# Minibinder variants against a Clostridium 5-formyltetrahydrofolate cyclo-ligase

A phenylalanine on a loop, directly after a lysine, was the most distinctive residue of this site on 5-formyltetrahydrofolate cyclo-ligase from Clostridium. The rest of the site repeated that mixture of chemistries, with aromatic rings and methionines among basic side chains. The binder was a helical miniprotein of 64 residues. All structures and changes in binding described here were predictions, not measurements.

Target sequence: MDKKEIRRKVISKRDLLKNKIELDEVIEKKLKDNKIYKNSKNIFIYLGFGSEINTIKYVEDFLQEGKKIIVPYTDMKNKVMYGIEINTLDGLKKNKFGILEPTDGSEIFNKEDIDLIIMPGVAFDRSGNRVGYGGGYYDKFLSEINSDIPTIALAYDIQILEEVPSEKHDIKVHMVITEKETIKCLKSK

Starting binder sequence: GITPEEKEEAHRMVDYFEMYGIAQFSPSALRYALIVLRKAVADPDIEGKESAERSLADLEEYLS

Computed backbone of the complex, before any changes:
């Protein structure tokens, strides 16, 4: 099954999930109980869109715990993703397409100071391979940072496949957390 | 013709489809994108015409 077919099938199944609020709460608890999260201070975390896990509540909780929160900002003209520090959810605005983004004038956070990356995807396997949405933004972003920075993907259990197609230059995630388990992925090149 | 605002929105929709995937957008957002991308592709002076054509083809396939 190629990446395009995986995206269609998995997103369709994710769109039909019931009890997502409860699943999102379980995933948050597993994440917050994880030692990597507990030891982190400067957390880069995606803002859930569509049928993705609703990380907006996670951001609120993490800010209340004193974590520094960095969210994606995409420079569409140059096709680059930056990190923007936010101090409150009020620093975000939803555009007409439903995408939540930091407002103009926000300061770019030095990506070398990030100590945890929490990222999305469409599908994952137990080796840390992933299918993204097709634009390559996370692969490029990860290639530009210290590979020692831990990466945790959040996913529903239905997004875990036995095998995900991978390419030589694709960057694996270190861990995947679902409502059912925490998967510590094998390191590979 | 295409307005300057629609031209800017066409470029943004191309990038959003690449970042987030067509399947994540609402039906109303996709119908609007269809109108705007068709206008953009029809404009002889549009920048990024190849990218707009690719996104339009992908969107039309998804909606078919």
């Amino acid at each position: 099954m190629d990446k395009k077919e995986i995206r269609r099938k998995v997103i369709s199944k994710r769109d039909l999930l019931k009890n997502k609020i409860e699943l999102d709460e379980v995933i948050e608890k597993k994440l917050k109980d994880n030692k990597i999260y507990k030891n982190s201070k400067n957390i880069f975390i995606y803002l859930g869109f569509g049928s993705e896990i609703n990380t907006i509540k996670y951001v609120e909780d993490f800010l209340q715990e004193g974590k520094k929160i960095i969210v994606p900002y995409t420079d569409m003209k140059n096709k680059v993703m930056y990190g923007i520090e936010i101090n409150t959810l009020d620093g975000l605005k939803k555009n007409k397409f439903g995408i939540l983004e930091p407002t103009d004038g926000s300061e770019i956070f030095n990506k070398e100071d990030i100590d945890l990356i929490i990222m999305p995807g469409v599908a994952f396997d137990r080796s840390g391979n992933r299918v993204g949405y097709g634009g390559g933004y996370y692969d490029k972003f990860l290639s530009e940072i210290n590979s020692d920075i831990p990466t945790i993907a959040l996913a529903y259990d239905i997004q875990i496949l036995e095998e995900v197609p991978s390419e030589k230059h694709d960057i694996k995630v270190h861990m995947v957390i679902t409502e059912k388990e925490t998967i510590k992925c094998l390191k590979s090149k | 013709g295409i307005t300057p605002e629609e031209k800017e929105e066409a470029h943004r929709m191309v990038d959003y489809f690449e970042m987030y995937g067509i399947a994540q957008f609402s039906p109303s957002a996709l119908r609007y994108a269809l109108i705007v991308l068709r206008k953009a592709v029809a404009d002889p002076d549009i920048e990024g015409k190849e990218s707009a054509e690719r996104s339009l083809a992908d969107l039309e396939e998804y909606l078919s």

In the starting model, helix 1 of the binder supplied most of the interface, placing M13, Y16, M19 and Y20 against hydrophobic target side chains. The following loop brought Q24 and F25 up to target F49, while E61 on helix 3 paired with target K4. Each mutant was built on the best design so far and compared with it.

## Helix 1 and the target stretch from N95 to E101

E18G/A29V was likely beneficial for binding, as predicted relative to the starting design. On helix 1, binder E18 had formed a salt bridge with target K79 and a backbone hydrogen bond with target G135. Glycine gave up the bridge and kept the hydrogen bond, which needed no side chain. On helix 2, the larger V29 reached target F97, where alanine had made no lasting contact.

Elsewhere, binder D15 gained packing and a hydrogen bond with target Y137, and binder A23 left target I11. Extra hydrophobic cover on F97 was a plausible benefit, but neither substitution was tested alone. Both were carried forward.

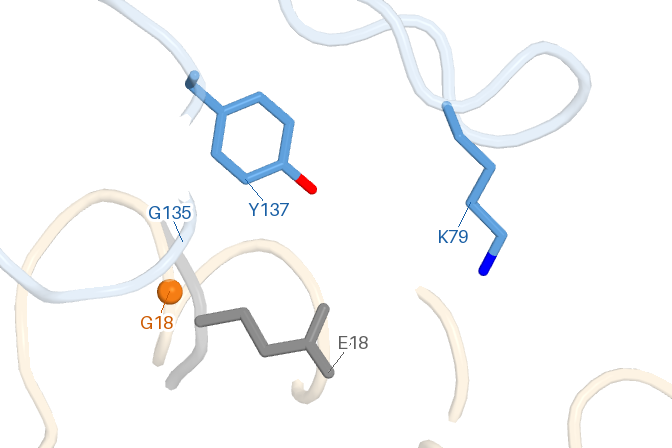
Binder E18G beside target K79, G135 and Y137, with the old side chain in gray, the new one in orange and target residues in blue. The close-ups each come from a single predicted structure, whose polar contacts are dashed; the text follows the consensus of the predictions, so the two can differ.

When F25L was introduced, the predicted complex was far weaker. The binder's F25 ring had rested against target F49 and I99, and with leucine the binder could not be placed reliably, leaving no new contacts to read. Leucine is hydrophobic but smaller and branched, so this patch probably depended on the particular shape of phenylalanine. F25 stayed.

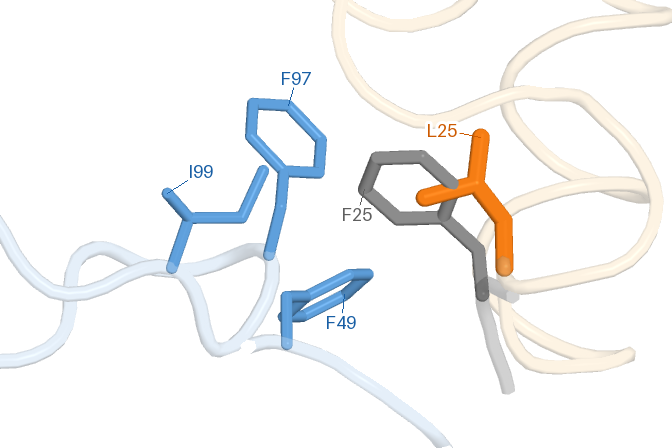
Binder F25L with target F49, F97 and I99.

By the model's reckoning, the E9D mutant was a stronger binder than the best design so far. On helix 1, E9 had lain against target K96 and F97 and formed a salt bridge with the lysine. Aspartate, one methylene shorter, kept the bridge and the F97 contact but no longer packed along K96, while binder E5 gained its own bridge to that lysine. The shorter acid may have let the two carboxylates share the positive charge. E9D was kept.

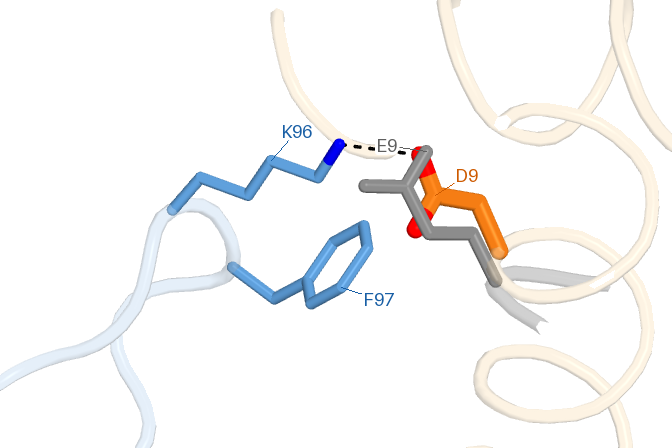
Binder E9D with target K96 and F97.

Y16N/V29F was predicted to be highly detrimental to binding. Binder Y16 had used both features of tyrosine, packing against target M76, F97 and I99 and hydrogen bonding to target N95 and E101. Binder V29 had touched F97. The mutant gave no trustworthy bound structure. Asparagine was probably too short to replace the tyrosine, though crowding by the new ring at position 29 could also have contributed. Neither substitution was retained.

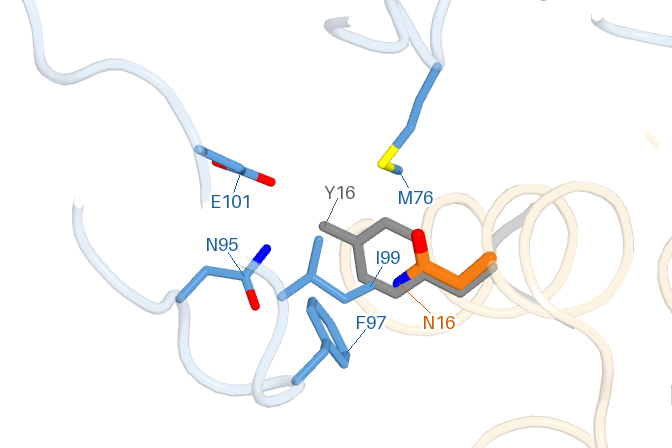
Binder Y16N among target M76, N95, F97, I99 and E101.

## The surface around target Y133

With Q24M/V29W, the modelled complex became much weaker. In the binder's loop, Q24 had hydrogen bonded to target R14, Y133 and S51, including the serine's backbone, while lying against target F49, G50 and Y133. Methionine packed against target F49, G50 and E52 but made none of those bonds. W29 still met target F97, although binder Y32 lost its contact with that ring. Either the missing amide or the bulky indole could have been responsible, and the pair was dropped.

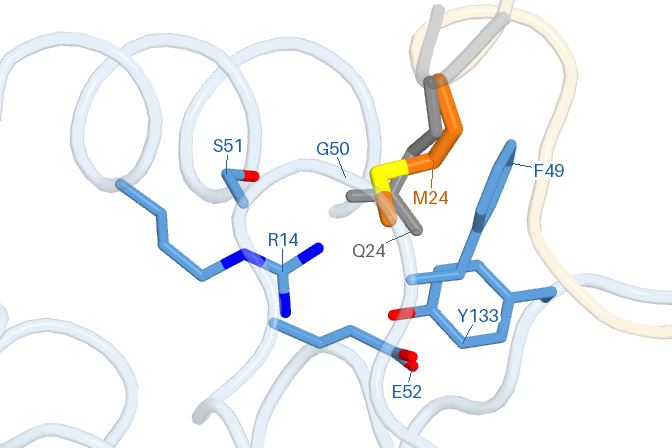
Binder Q24M with target R14, F49, G50, S51, E52 and Y133.

The model rated M19G a far weaker binder than the best design so far. From helix 1, M19 had reached target M81 and Y137, whereas glycine only grazed target Y133 and G135. The hydrogen bond from binder Q24 to target S51 and the bridge from binder E61 to target K4 also disappeared. Removing the side chain probably left a hydrophobic gap, and a second glycine next to G18 may have loosened the helix. Methionine was retained.

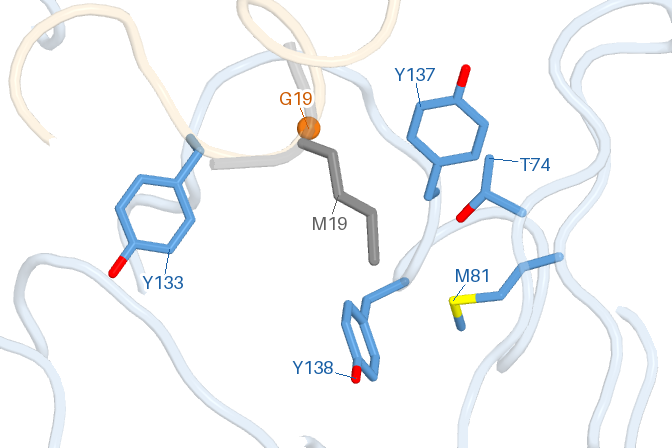
Binder M19G with target T74, M81, Y133, Y137 and Y138.

Q24L/Y32Q was expected to harm binding severely. Leucine sat against target F49, E52 and Y133, but its hydrocarbon side chain could not reproduce the glutamine's hydrogen bonds. On helix 2, binder Y32 had leaned on target F97, and Q32 found no stable partner. The result again suggested that packing could not replace polar contacts at position 24, although the lost aromatic contact confounded that reading. Both substitutions were discarded.

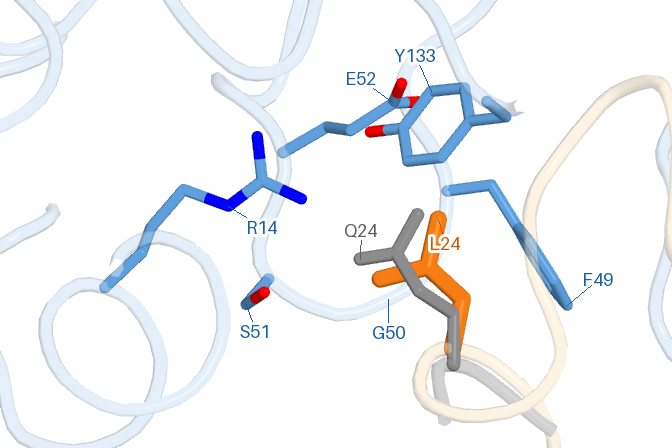
Binder Q24L with target R14, F49, G50, S51, E52 and Y133.

## Target M76, K79, Y137 and the phenylalanine patches

When M13L/D15V was introduced into helix 1, the computed complex was tighter. L13 covered target F97 as methionine had. D15 had packed against target M76, K79 and Y137, with a salt bridge to the lysine and a hydrogen bond to the tyrosine. Valine lost those polar interactions, kept the packing and extended it to target T74. Binder A23 returned to target I11, and the binder's own S51, on helix 3, hydrogen bonded to target K79.

Burying a carboxylate costs favorable interactions with water, so a small nonpolar residue may have suited these surroundings better. The contribution of V15 could not be separated from that of L13, and both were carried forward.

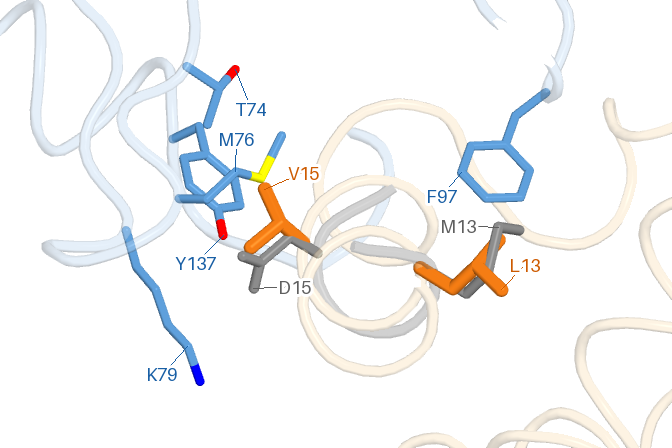
Binder D15V and M13L with target T74, M76, K79, F97 and Y137.

In the model's estimate, V15Y/F25Y bound far more weakly than the best design so far. Y15 packed against target T74, M76 and Y137 and hydrogen bonded to T74, but lost valine's contact with target K79. Y25 stayed on target F49 and I99, and binder M19 gained target Y138. These contacts did not explain so large a decline. Excess bulk at position 15 or a poorly accommodated hydroxyl at position 25 remained possible causes, and the mutant was set aside.

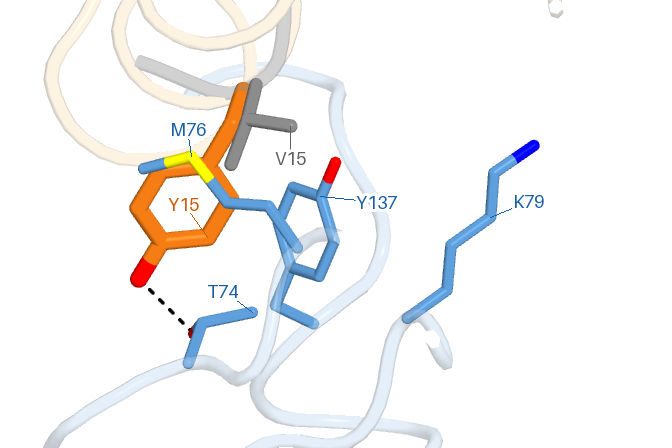
Binder V15Y with target T74, M76, K79 and Y137.

R12Q was predicted to be roughly neutral for binding. On helix 1, arginine and glutamine both lay against target M76 and F97, suggesting that the aliphatic stem mattered more than the charged tip. Binder M19 picked up target T74, while binder S51 lost its hydrogen bond to target K79. With no clear gain, R12 remained.

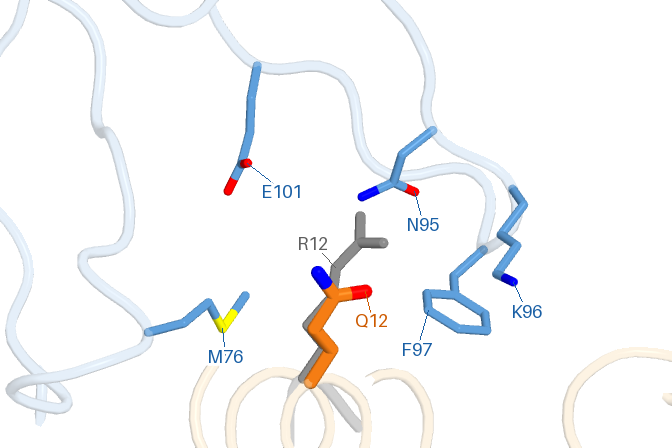
Binder R12Q with target M76, N95, K96, F97 and E101.

Introducing V14L/F25W weakened the modelled complex. Binder V14, on helix 1, had only brushed target K79, and leucine made no persistent contact. W25 kept target F49 and I99 and also reached target F97, while the bond from binder S51 to target K79 was lost. The larger ring may have fitted less well despite its wider reach, but an effect of L14 could not be excluded. Neither was adopted.

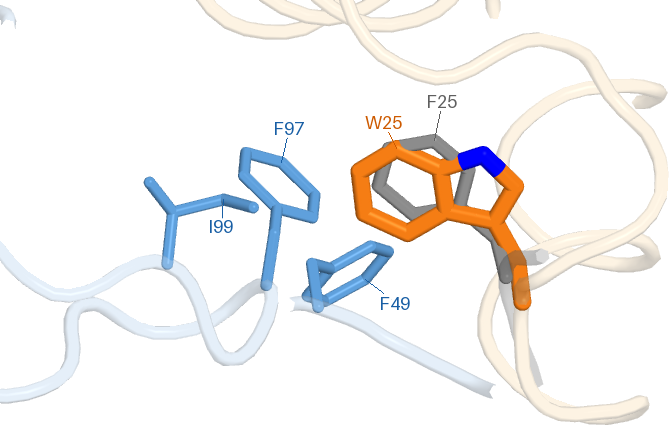
Binder F25W with target F49, F97 and I99.

By the model's reckoning, G18Q was about as good a binder as the best design so far. Glutamine preserved the backbone hydrogen bond to target G135, packed against G135 and target Y137, and hydrogen bonded to the tyrosine. Binder M19 gained target T74, and binder A23 lost target I11. The added contacts brought no net benefit, consistent with a position that worked mainly through its backbone. G18 was kept.

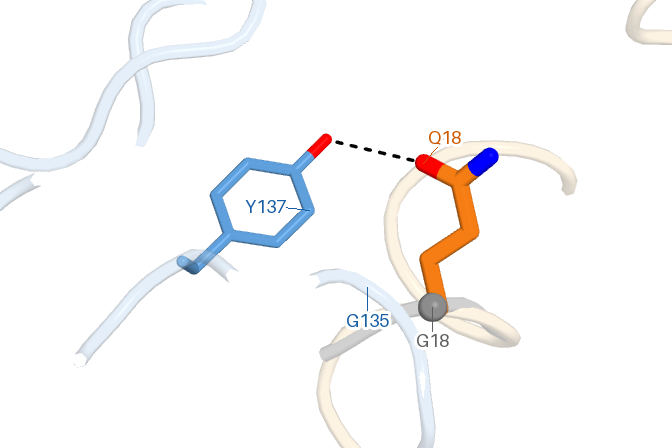
Binder G18Q with target G135 and Y137.

## Helix 3 and the target's tyrosine region

E61D was likely neutral for binding, according to the prediction. On binder helix 3, aspartate formed the same salt bridge with target K4 that glutamate had. A flexible lysine could presumably adjust to either length of acid. The design kept E61.

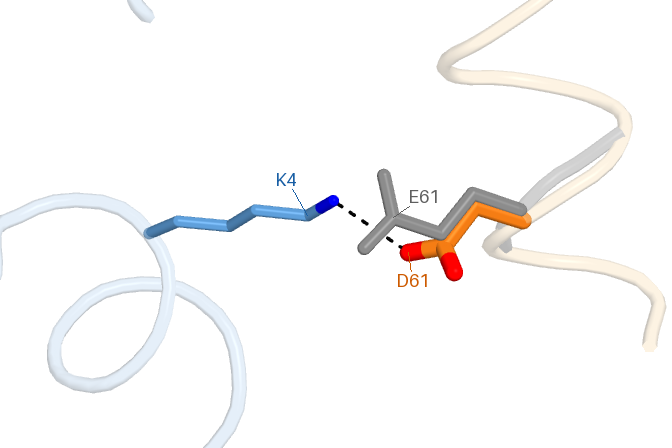
Binder E61D with target K4.

When M19D was introduced, the predicted complex was weaker. Aspartate stayed against target Y137 and hydrogen bonded to target T74, but lost methionine's contact with target M81. Binder Q24 also lost a hydrogen bond to target S51. As with glycine, the likely cost was the missing nonpolar reach, and the surviving Y137 contact may explain why this decline was less severe. The substitution was rejected.

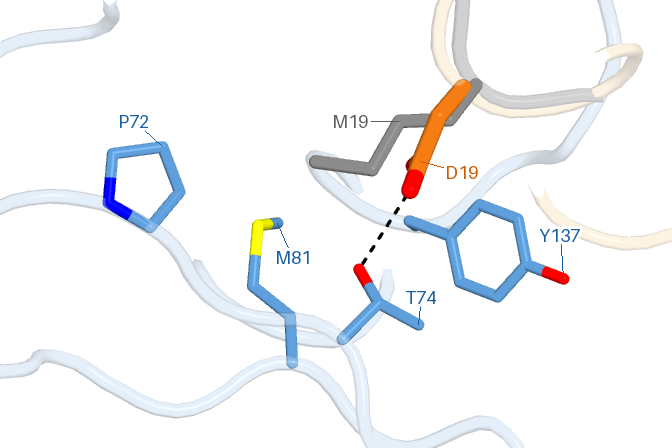
Binder M19D with target P72, T74, M81 and Y137.

The model placed E61N about level with the best design so far in binding. Asparagine lost the salt bridge to target K4 and made no steady contact in its place. That bridge therefore seemed to contribute little, perhaps because binder D58 also paired with K4 in the best design so far. E61 was left in place.

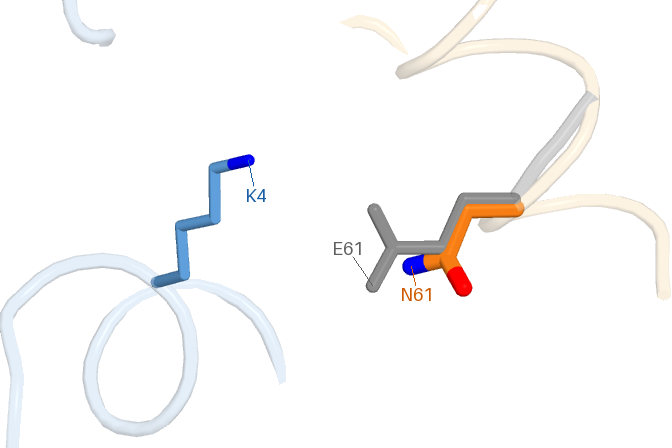
Binder E61N with target K4.

Q24W was predicted to be strongly detrimental to binding. Tryptophan lay against target F49, I99 and Y133 but lost the glutamine's hydrogen bonds to target R14, S51 and Y133. Contacts also shifted along helix 1: binder D9, Y16 and M19 gained packing with target K96, T74 and K79, respectively. Meanwhile binder V15 left target T74 and Y137, and Y16 lost its bond to target E101. This single substitution isolated position 24, where the indole apparently both removed a polar anchor and displaced the binder. Q24 was retained.

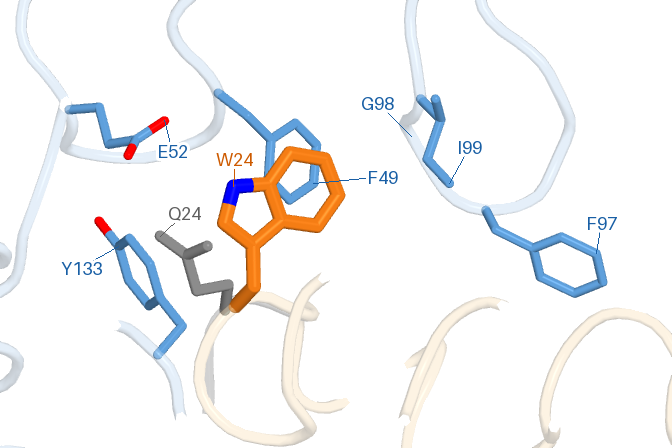
Binder Q24W, with the old binder laid onto the new pose, beside target F49, E52, F97, G98, I99 and Y133.

## The interface as a whole

The best design overall carried E9D/M13L/D15V/E18G/A29V and ranked far above the starting design in predicted binding.

Final binder sequence: GITPEEKEDAHRLVVYFGMYGIAQFSPSVLRYALIVLRKAVADPDIEGKESAERSLADLEEYLS

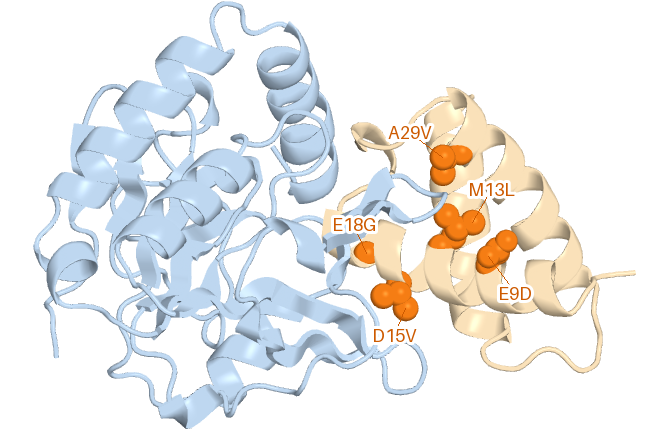
The whole final complex, with the target in pale blue, the binder in pale orange and side chains that differ from the start as orange spheres.

The predictions favored an interface carried by binder helix 1 and the loop after it. The clearest preferences, each supported by a single substitution, were glutamine at 24 for hydrogen bonds to target R14, S51 and Y133, phenylalanine at 25 against target F49 and I99, and methionine at 19 against target M81 and Y137. A short acid at 9 was likewise preferred beside target K96.

Paired substitutions gave less certain support to tyrosine at binder position 16, valine at 15, and a hydrophobic cover for target F97 built from binder L13, V29 and Y32. Binder positions 12, 18 and 61 tolerated the alternatives tried, and not every salt bridge needed preserving. The predictions argued against replacing the amide at 24 with a hydrophobic group, putting glycine or aspartate at 19, or changing the ring at 25. Every mutant that introduced a larger aromatic side chain fared worse, even when it made new contacts.